A surface rich in lysine and arginine poses a chemical problem. Its charges are well hydrated, so a binder must repay the cost of displacing that water while also fitting the uncharged patches between them. The target here is a winged helix-turn-helix protein, whose site combines such basic residues with small nonpolar side chains on its helices and tyrosines on its strands.

The target sequence is: MSTLNNENLLKPKSQQERVIAVCSDGKYRTLDDIQREIKKRFNQFDTTPAISAKLRETGRLFKYGYVKDKYHKINEKTKKACYYYTLKRVSNERS

The starting design, a 70-residue minibinder, is: NRYHRYFRNEEEFISYFAGDDEELKEALRRLIELYRRSGGRLSRREIERYLERYYDEPPEVADDFLRYMQ

In silico complex, binder last:
Amino acid sequence: MSTLNNENLLKPKSQQERVIAVCSDGKYRTLDDIQREIKKRFNQFDTTPAISAKLRETGRLFKYGYVKDKYHKINEKTKKACYYYTLKRVSNERS
Amino acid sequence: NRYHRYFRNEEEFISYFAGDDEELKEALRRLIELYRRSGGRLSRREIERYLERYYDEPPEVADDFLRYMQ
């Protein structure tokens, strides 16, 4: 199964599918935001390190039809970077 | 939302960082074994290099790993 369909995104069966379901709507989110959304939508608790690992698997994401995009902001009070993630559908405009 | 600073056993630690990802669990078990066989001499940078294959934020995970292994 190389490409997720709408049914899989509505009822994801794995941590990878839950991350894709949350992250593929065009919004950028922190790991904490992704975790909260997974709990809200699917009543599952995925830890932020585990979510990070799923987002790191860029080759696997590509096989599912997604490309990761991320950016960061520096928190001026703490001086720590905060990362925001999204998954974009692989576009095949010139087939 | 609650960040755990320590873990009661190895399986709790592995599950926290890997969820149900069996390949990642095995990678973490290997890192634990490497650390123990080195007598605790794996440096923080070596741990980060191992973890950067699997995580976008290796320093934070390395901090938690070292807290567990102490």
């Amino acid at each position: 199964m190389s490409t997720l369909n709408n049914e899989n995104l509505l009822k994801p069966k794995s941590q990878q599918e839950r991350v894709i379901a949350v992250c593929s709507d065009g919004k950028y989110r922190t790991l904490d935001d992704i975790q909260r959304e997974i709990k809200k939508r699917f009543n599952q608790f995925d830890t932020t390190p585990a979510i990070s690992a799923k987002l790191r698997e860029t080759g696997r994401l590509f096989k599912y039809g997604y490309v990761k995009d991320k950016y960061h902001k520096i928190n001026e009070k703490t001086k720590k970077a905060c990362y925001y993630y999204t998954l974009k559908r692989v576009s095949n405009e010139r087939s | 939302n609650r960040y755990h600073r320590y873990f009661r056993n190895e399986e709790e630690f592995i599950s926290y960082f890997a969820g149900d990802d069996e390949e990642l669990k095995e990678a973490l078990r290997r890192l634990i074994e490497l650390y123990r066989r080195s007598g605790g001499r794996l440096s923080r940078r070596e741990i980060e290099r191992y973890l950067e294959r699997y995580y976008d934020e290796p320093p934070e995970v390395a901090d938690d790993f070292l807290r567990y292994m102490q």

Nothing here is measured in a lab: structures and outcomes alike are computed predictions. Each round makes substitutions in the working design, the best binder so far, and is compared with it.

## Round 1: Y16W

Y16, in the binder's second helix, rests against the target's T47 and P49 and shares a backbone hydrogen bond with T47. Does Y16W represent an improvement in predicted binding?

No, it is a predicted regression, and the starting design stays. The variant cannot be placed on the target with confidence. Tryptophan is also aromatic, so its larger, differently shaped ring may fit this spot less well.

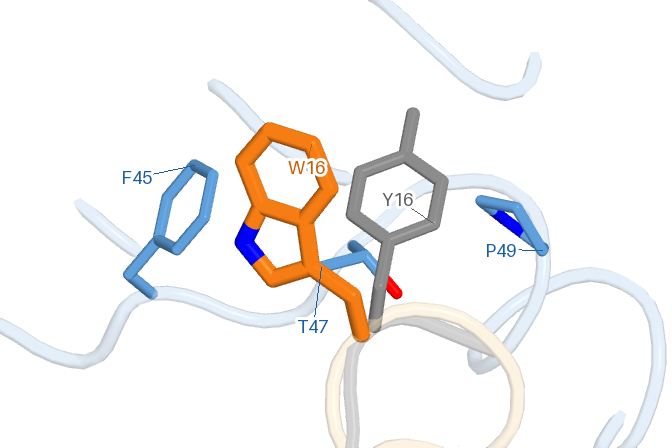
Y16W is laid onto the earlier pose near target F45, T47 and P49, with the old side chain gray, the new one orange and target residues blue. In every panel, a dashed line is a polar contact in that particular model; only those that persist from model to model count as bonds in the text.

## Round 2: E57S

The binder's E57, in the loop after its fourth helix, hydrogen-bonds to target Y85. Which better describes the E57S variant: a stronger predicted binder than the working design, or a weaker one?

Neither; it is predicted to bind about equally and is not kept. Serine preserves the bond to Y85, and binder Y55 gains contact with target S52. A small neutral partner for the tyrosine seems sufficient here.

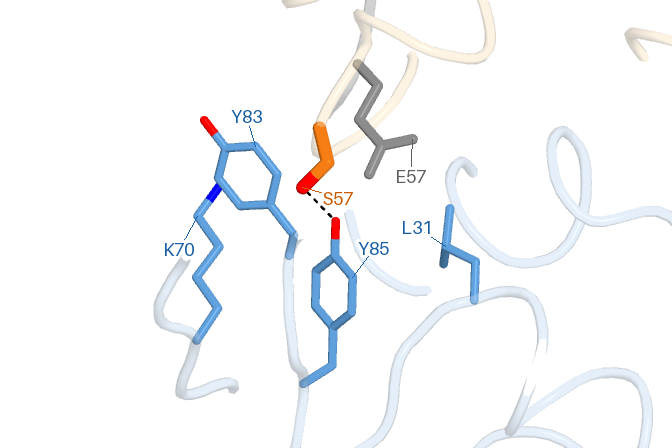
E57S is shown with target L31, K70, Y83 and Y85.

## Round 3: D56I

D56, in the same binder loop, forms salt bridges with the target's R56, K68 and K70, lies against Y85 and shares a backbone hydrogen bond with S52. Does D56I compromise predicted binding?

Yes, predicted binding is compromised, and D56 stays. No reliable arrangement of the complex emerges. Isoleucine cannot form salt bridges, and with the rest of the binder as it stands, its nonpolar surface apparently fails to compensate.

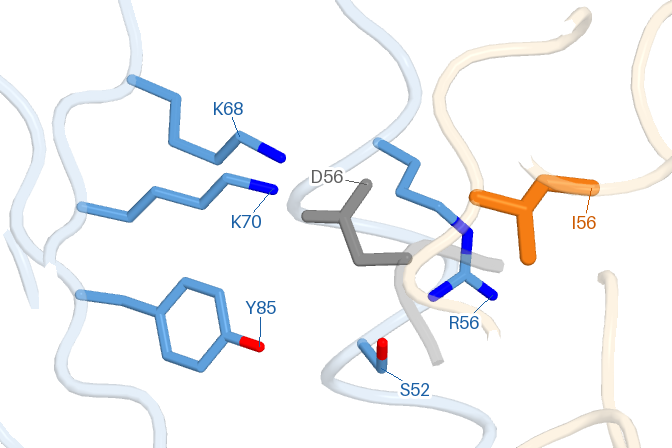
D56I is shown with target S52, R56, K68, K70 and Y85.

## Round 4: D20T and Y55T

Both positions lie in binder loops. D20 only grazes target Q15, while Y55 covers target P49 and A53. True or false: with D20T and Y55T, the binder is no longer expected to bind as well as the working design?

True, it is expected to bind less well, and both are dropped. Its position on the target is uncertain. Threonine would cover less of the proline and alanine than a tyrosine ring, but the loss of D20 could also be responsible.

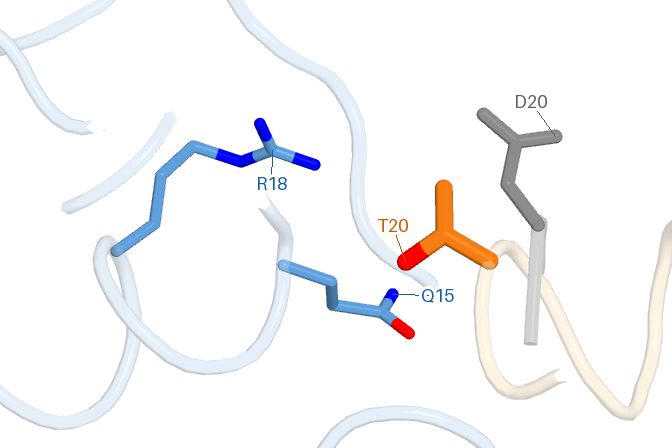
D20T is laid onto the earlier pose near target Q15 and R18.

## Round 5: Y54H

Y54, in the binder's fourth helix, makes only glancing contact with target S52, A53 and R56. Does the Y54H variant outperform the working design in predicted binding?

No, it is predicted to underperform and is set aside. The modelled complex is unreliable, and such light contacts do not explain the loss. Perhaps the tyrosine helps support the neighboring loop.

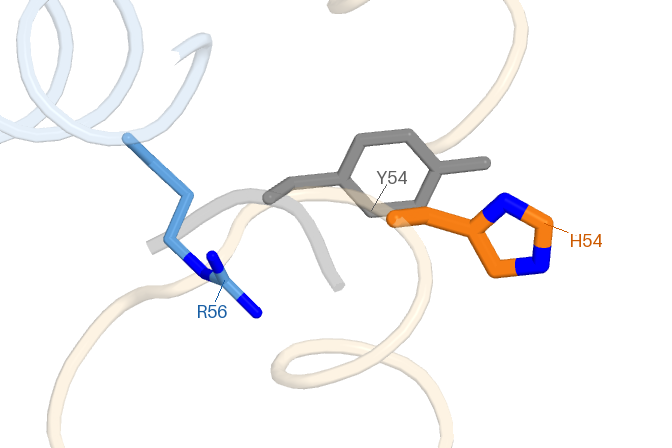
Y54H is laid onto the earlier pose beside target R56.

## Round 6: D56E

Binder D56 still pairs with target R56, K68 and K70 and contacts S52 and Y85. Does D56E represent an improvement in predicted binding?

Yes, a large predicted improvement, and it becomes the working design. E56 keeps the backbone hydrogen bond to S52 and the salt bridges with K68 and K70. It gives up the bridge with R56 but nestles against S52, L55, R56, K68 and Y85. The extra methylene probably lets it fill this recess while still reaching the lysines.

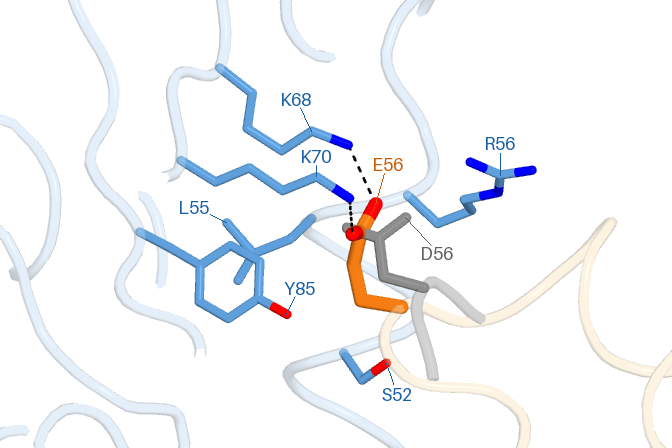
D56E is shown with target S52, L55, R56, K68, K70 and Y85.

## Round 7: E56V

Binder E56 now sits among target S52, L55, R56, K68 and Y85, its charge paired with K68 and K70. Is the E56V variant a stronger predicted binder than the working design, or a weaker one?

A much weaker one by prediction, so E56 stays. No trustworthy placement is found. Valine removes the charge and shortens the reach, and in this version of the binder nothing seems to make up for that.

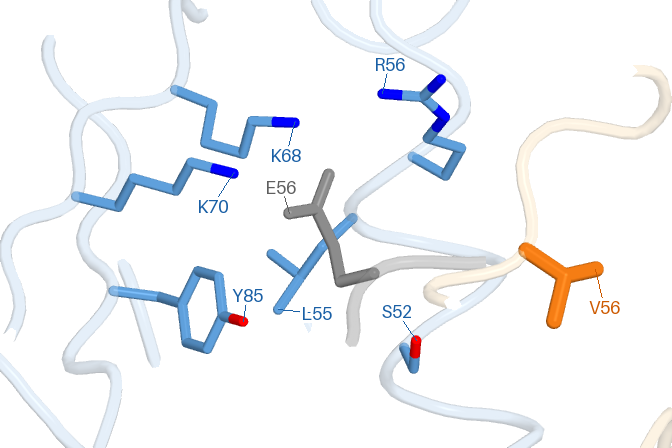
E56V is laid onto the earlier pose among target S52, L55, R56, K68, K70 and Y85.

## Round 8: Y16E

The binder's Y16 lies over target T47 and P49. Does Y16E compromise predicted binding?

Yes, severely; the variant has no dependable modelled complex and is discarded. Glutamate offers a charge where these neutral residues probably suit a flat ring. Together with round 1, this suggests that the spot is particular about both shape and chemistry.

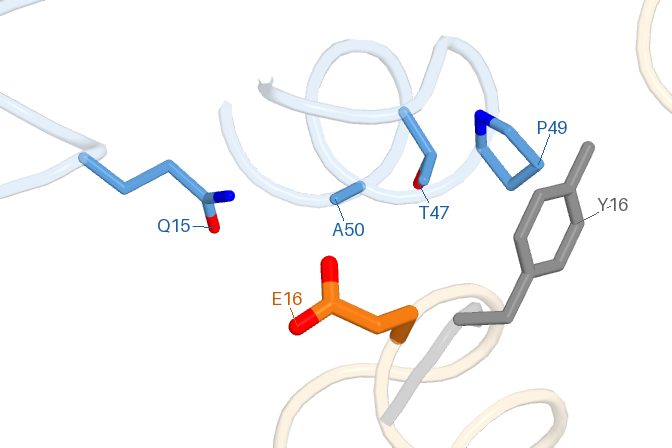
Y16E is shown with target Q15, T47, P49 and A50.

## Round 9: D21S and E56V

The binder's loop residue D21 forms a salt bridge with target K54, though it also sits near the like charge of target E57. Binder E56 occupies the recess by K68, K70 and Y85. True or false: D21S with E56V is predicted to bind less well than the working design?

True, far less well by prediction, and neither is kept. How the variant would sit is unclear. E56V alone causes a large drop in this background, so the round says little about D21S.

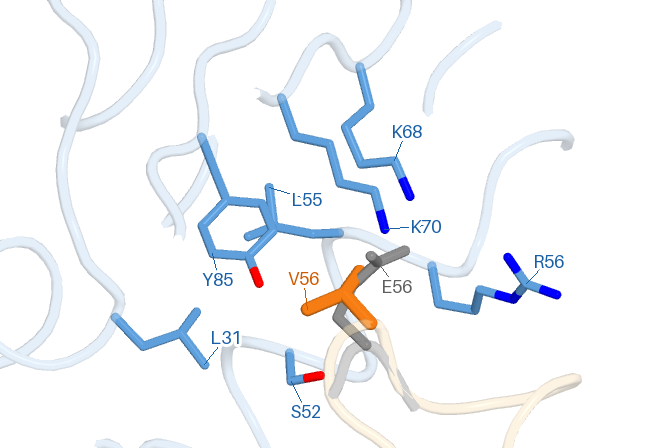
E56V is shown with target L31, S52, L55, R56, K68, K70 and Y85.

## Round 10: E52R

E52, in the binder's fourth helix, shares a backbone hydrogen bond with target R56. Does E52R outperform the working design in predicted binding?

Yes, it is predicted to outperform, and R52 joins E56 in the working design. The backbone bond persists and the arginine adds no new contact, so the interface does not explain the gain. An effect on the binder's own helix is possible.

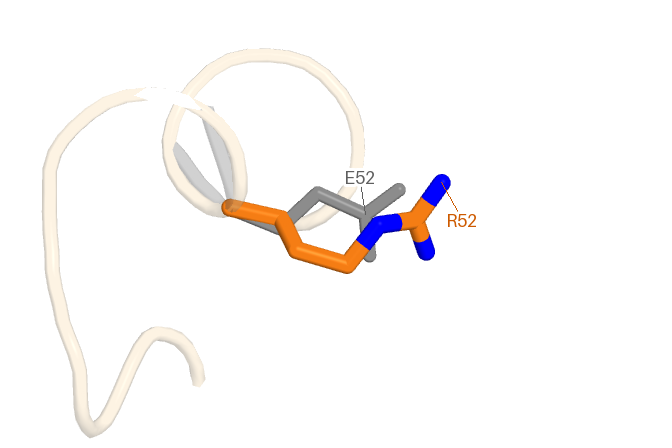
E52R is shown, with no target residue close enough to be drawn.

## Round 11: A18K and E57R

A18, in the binder's second helix, brushes target Q15 and A50. Binder E57 now touches target L31 and Y83 and hydrogen-bonds to Y85. Do A18K and E57R together improve predicted binding?

No, they bring a large predicted regression and are dropped. The variant finds no convincing position. Both add long, positive side chains facing a basic target, so crowding or repulsion is plausible, but neither can be singled out.

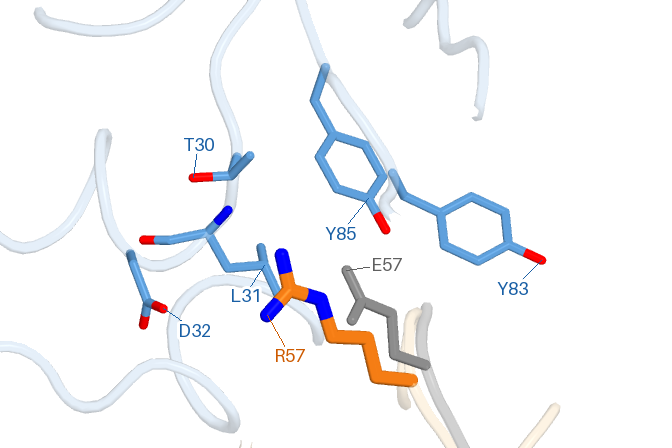
E57R is laid onto the earlier pose near target T30, L31, D32, Y83 and Y85.

## Round 12: E57K

Binder E57 again starts with its contacts to target L31, Y83 and Y85. Which better describes E57K: a stronger predicted binder, or a weaker one?

A weaker one by prediction, so E57 stays. Lysine still touches L31 but loses Y83 and the hydrogen bond to Y85, despite a new salt bridge elsewhere between binder E23 and target R60. Since serine kept the Y85 bond and was tolerated, that bond may matter more than a negative charge.

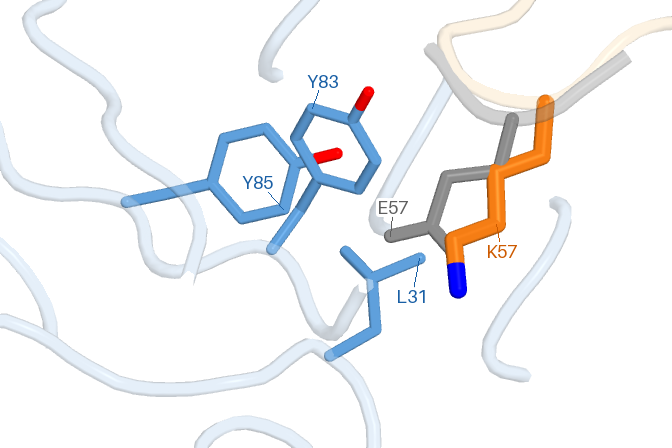
E57K is shown with target L31, Y83 and Y85.

## Round 13: E56V and P59G

Binder E56 fills the recess at target S52, L55, R56, K68 and Y85, bridging to K68 and K70. P59, in the binder's fifth helix, has no lasting target contact. Do E56V and P59G compromise predicted binding?

They don't; they strengthen it in the prediction, and both enter the working design alongside R52. V56 lacks the salt bridges but touches the same recess and hydrogen-bonds to S52, backbone to backbone. G59 stays clear of the target.

Elsewhere, binder D20 pairs with target K54, D21 switches from K54 to R60, and R53 gains a backbone hydrogen bond to target R56, while E57 loses contact with Y83. Glycine may free the loop to seat valine differently. However, R52 was also absent when valine fared poorly, and P59G is never tried alone, so the credit cannot be assigned.

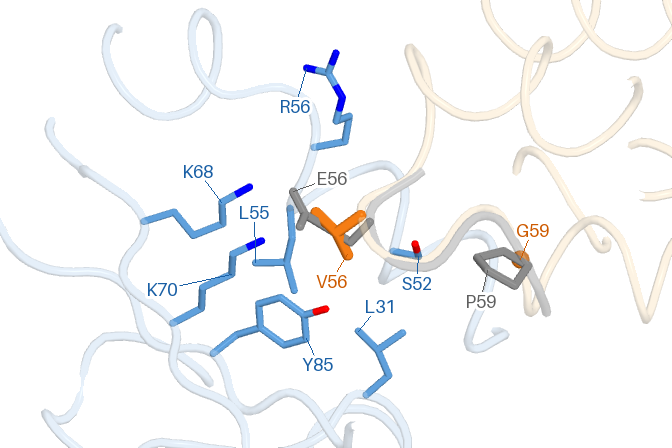
The E56V and P59G variant is shown with target L31, S52, L55, R56, K68, K70 and Y85.

## Round 14: D21S

Binder D21 now forms a salt bridge with target R60. True or false: with D21S, the binder is no longer expected to bind as well?

False; it is expected to bind about as well, though D21 is retained. Serine only skims target K54, and binder V61 loses contact with target P49. The bridge to R60 seems dispensable, perhaps because water competes for it.

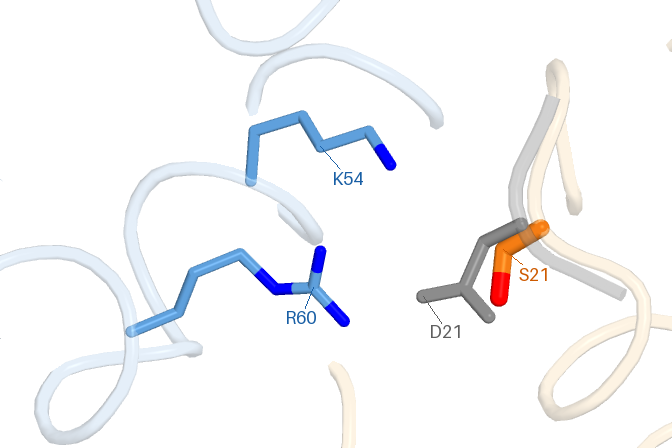
D21S is shown with target K54 and R60.

## Round 15: F17N

F17, in the binder's second helix, presses against target P49. Does F17N outperform the working design in predicted binding?

No, it is predicted to underperform badly, and F17 stays. The complex cannot be modelled with confidence. Aromatic rings stack well on proline, and a small polar amide probably cannot replace that contact or the ring's support of the binder's fold.

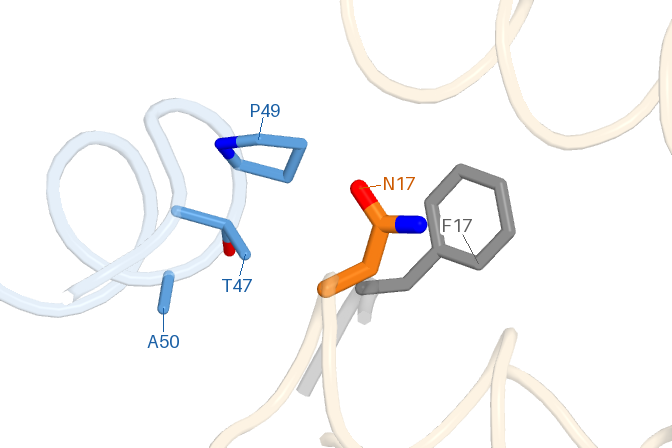
F17N is laid onto the earlier pose near target T47, P49 and A50.

## Round 16: E33R

E33, in the binder's third helix, makes no consistent contact with the target. Does E33R represent an improvement in predicted binding?

No; predicted binding is about the same, and the substitution is not kept. Arginine also stays off the target, which probably explains why reversing the charge matters so little.

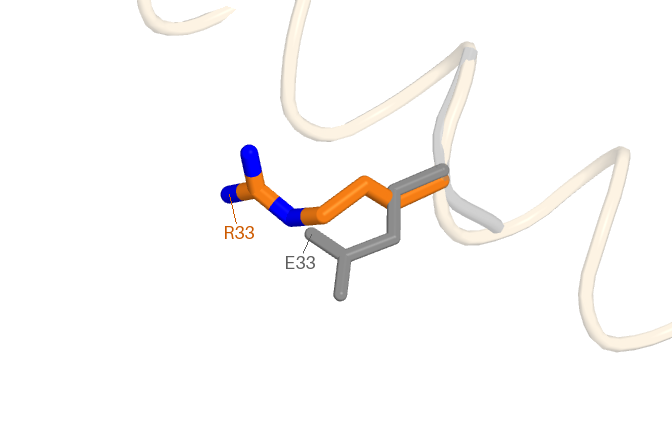
E33R is shown, with no target residue near enough to appear.

## Round 17: F17N and D21S

Binder F17 contacts target P49, and binder D21 pairs with target R60. With F17N and D21S together, is the variant a stronger predicted binder or a weaker one?

A far weaker one by prediction, with no credible placement, so the working design stands. F17N is the likely cause, since alone it produces a large loss while D21S alone changes little.

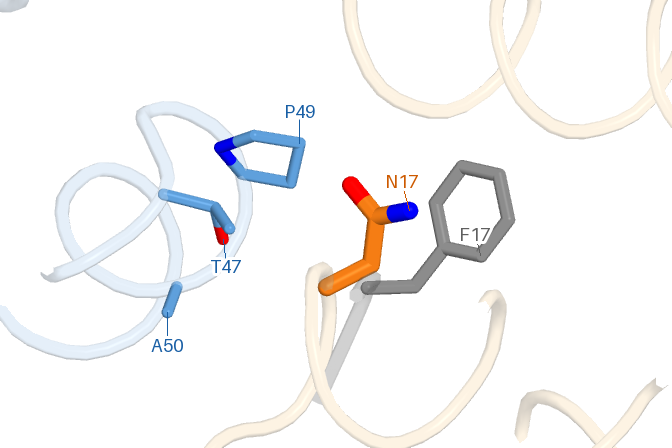
F17N is laid onto the earlier pose beside target T47, P49 and A50.

## What the predictions favor

The best design overall comes from round 13 and differs from the start by E52R, D56V and P59G. It is predicted to bind far better than the starting design, with a confidently modelled interface.

Its sequence is: NRYHRYFRNEEEFISYFAGDDEELKEALRRLIELYRRSGGRLSRREIERYLRRYYVEPGEVADDFLRYMQ

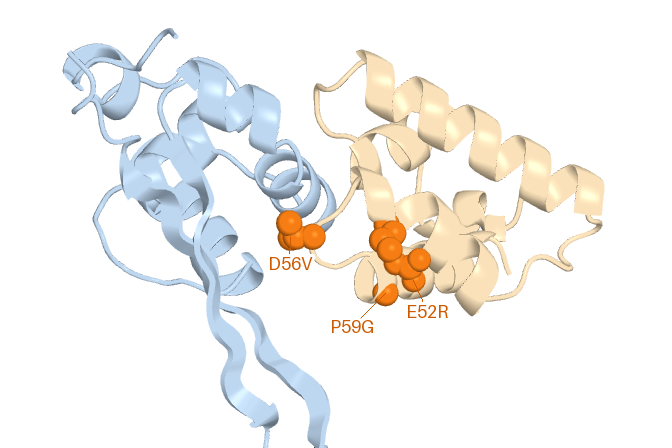
The whole final complex is shown with the target pale blue, the binder pale orange and the side chains that differ from the start as orange spheres.

The predictions favor aromatic cover around target P49, supplied by binder Y16, F17 and Y55, with V61 alongside. Tyrosine is preferred to tryptophan or glutamate at 16, and phenylalanine to asparagine at 17. The evidence for Y55 is weaker because it is replaced only together with D20, which in the final design engages target Q15 and K54. Y54 is also worth keeping over histidine, despite its light contact.

Binder position 56 should fill the recess formed by target S52, L55, R56, K68 and Y85. Glutamate suits it better than aspartate, while valine is favored only in the design that also carries R52 and G59. Position 57 appears to need a hydrogen-bonding partner for target Y85, such as glutamate or, in the starting design, serine. Binder positions 21 and 33 tolerate the changes tried alone.

The predictions argue against stripping the rings from the proline patch, placing a long positive side chain at 57, or putting a branched nonpolar residue at 56 without regard to the residues around it.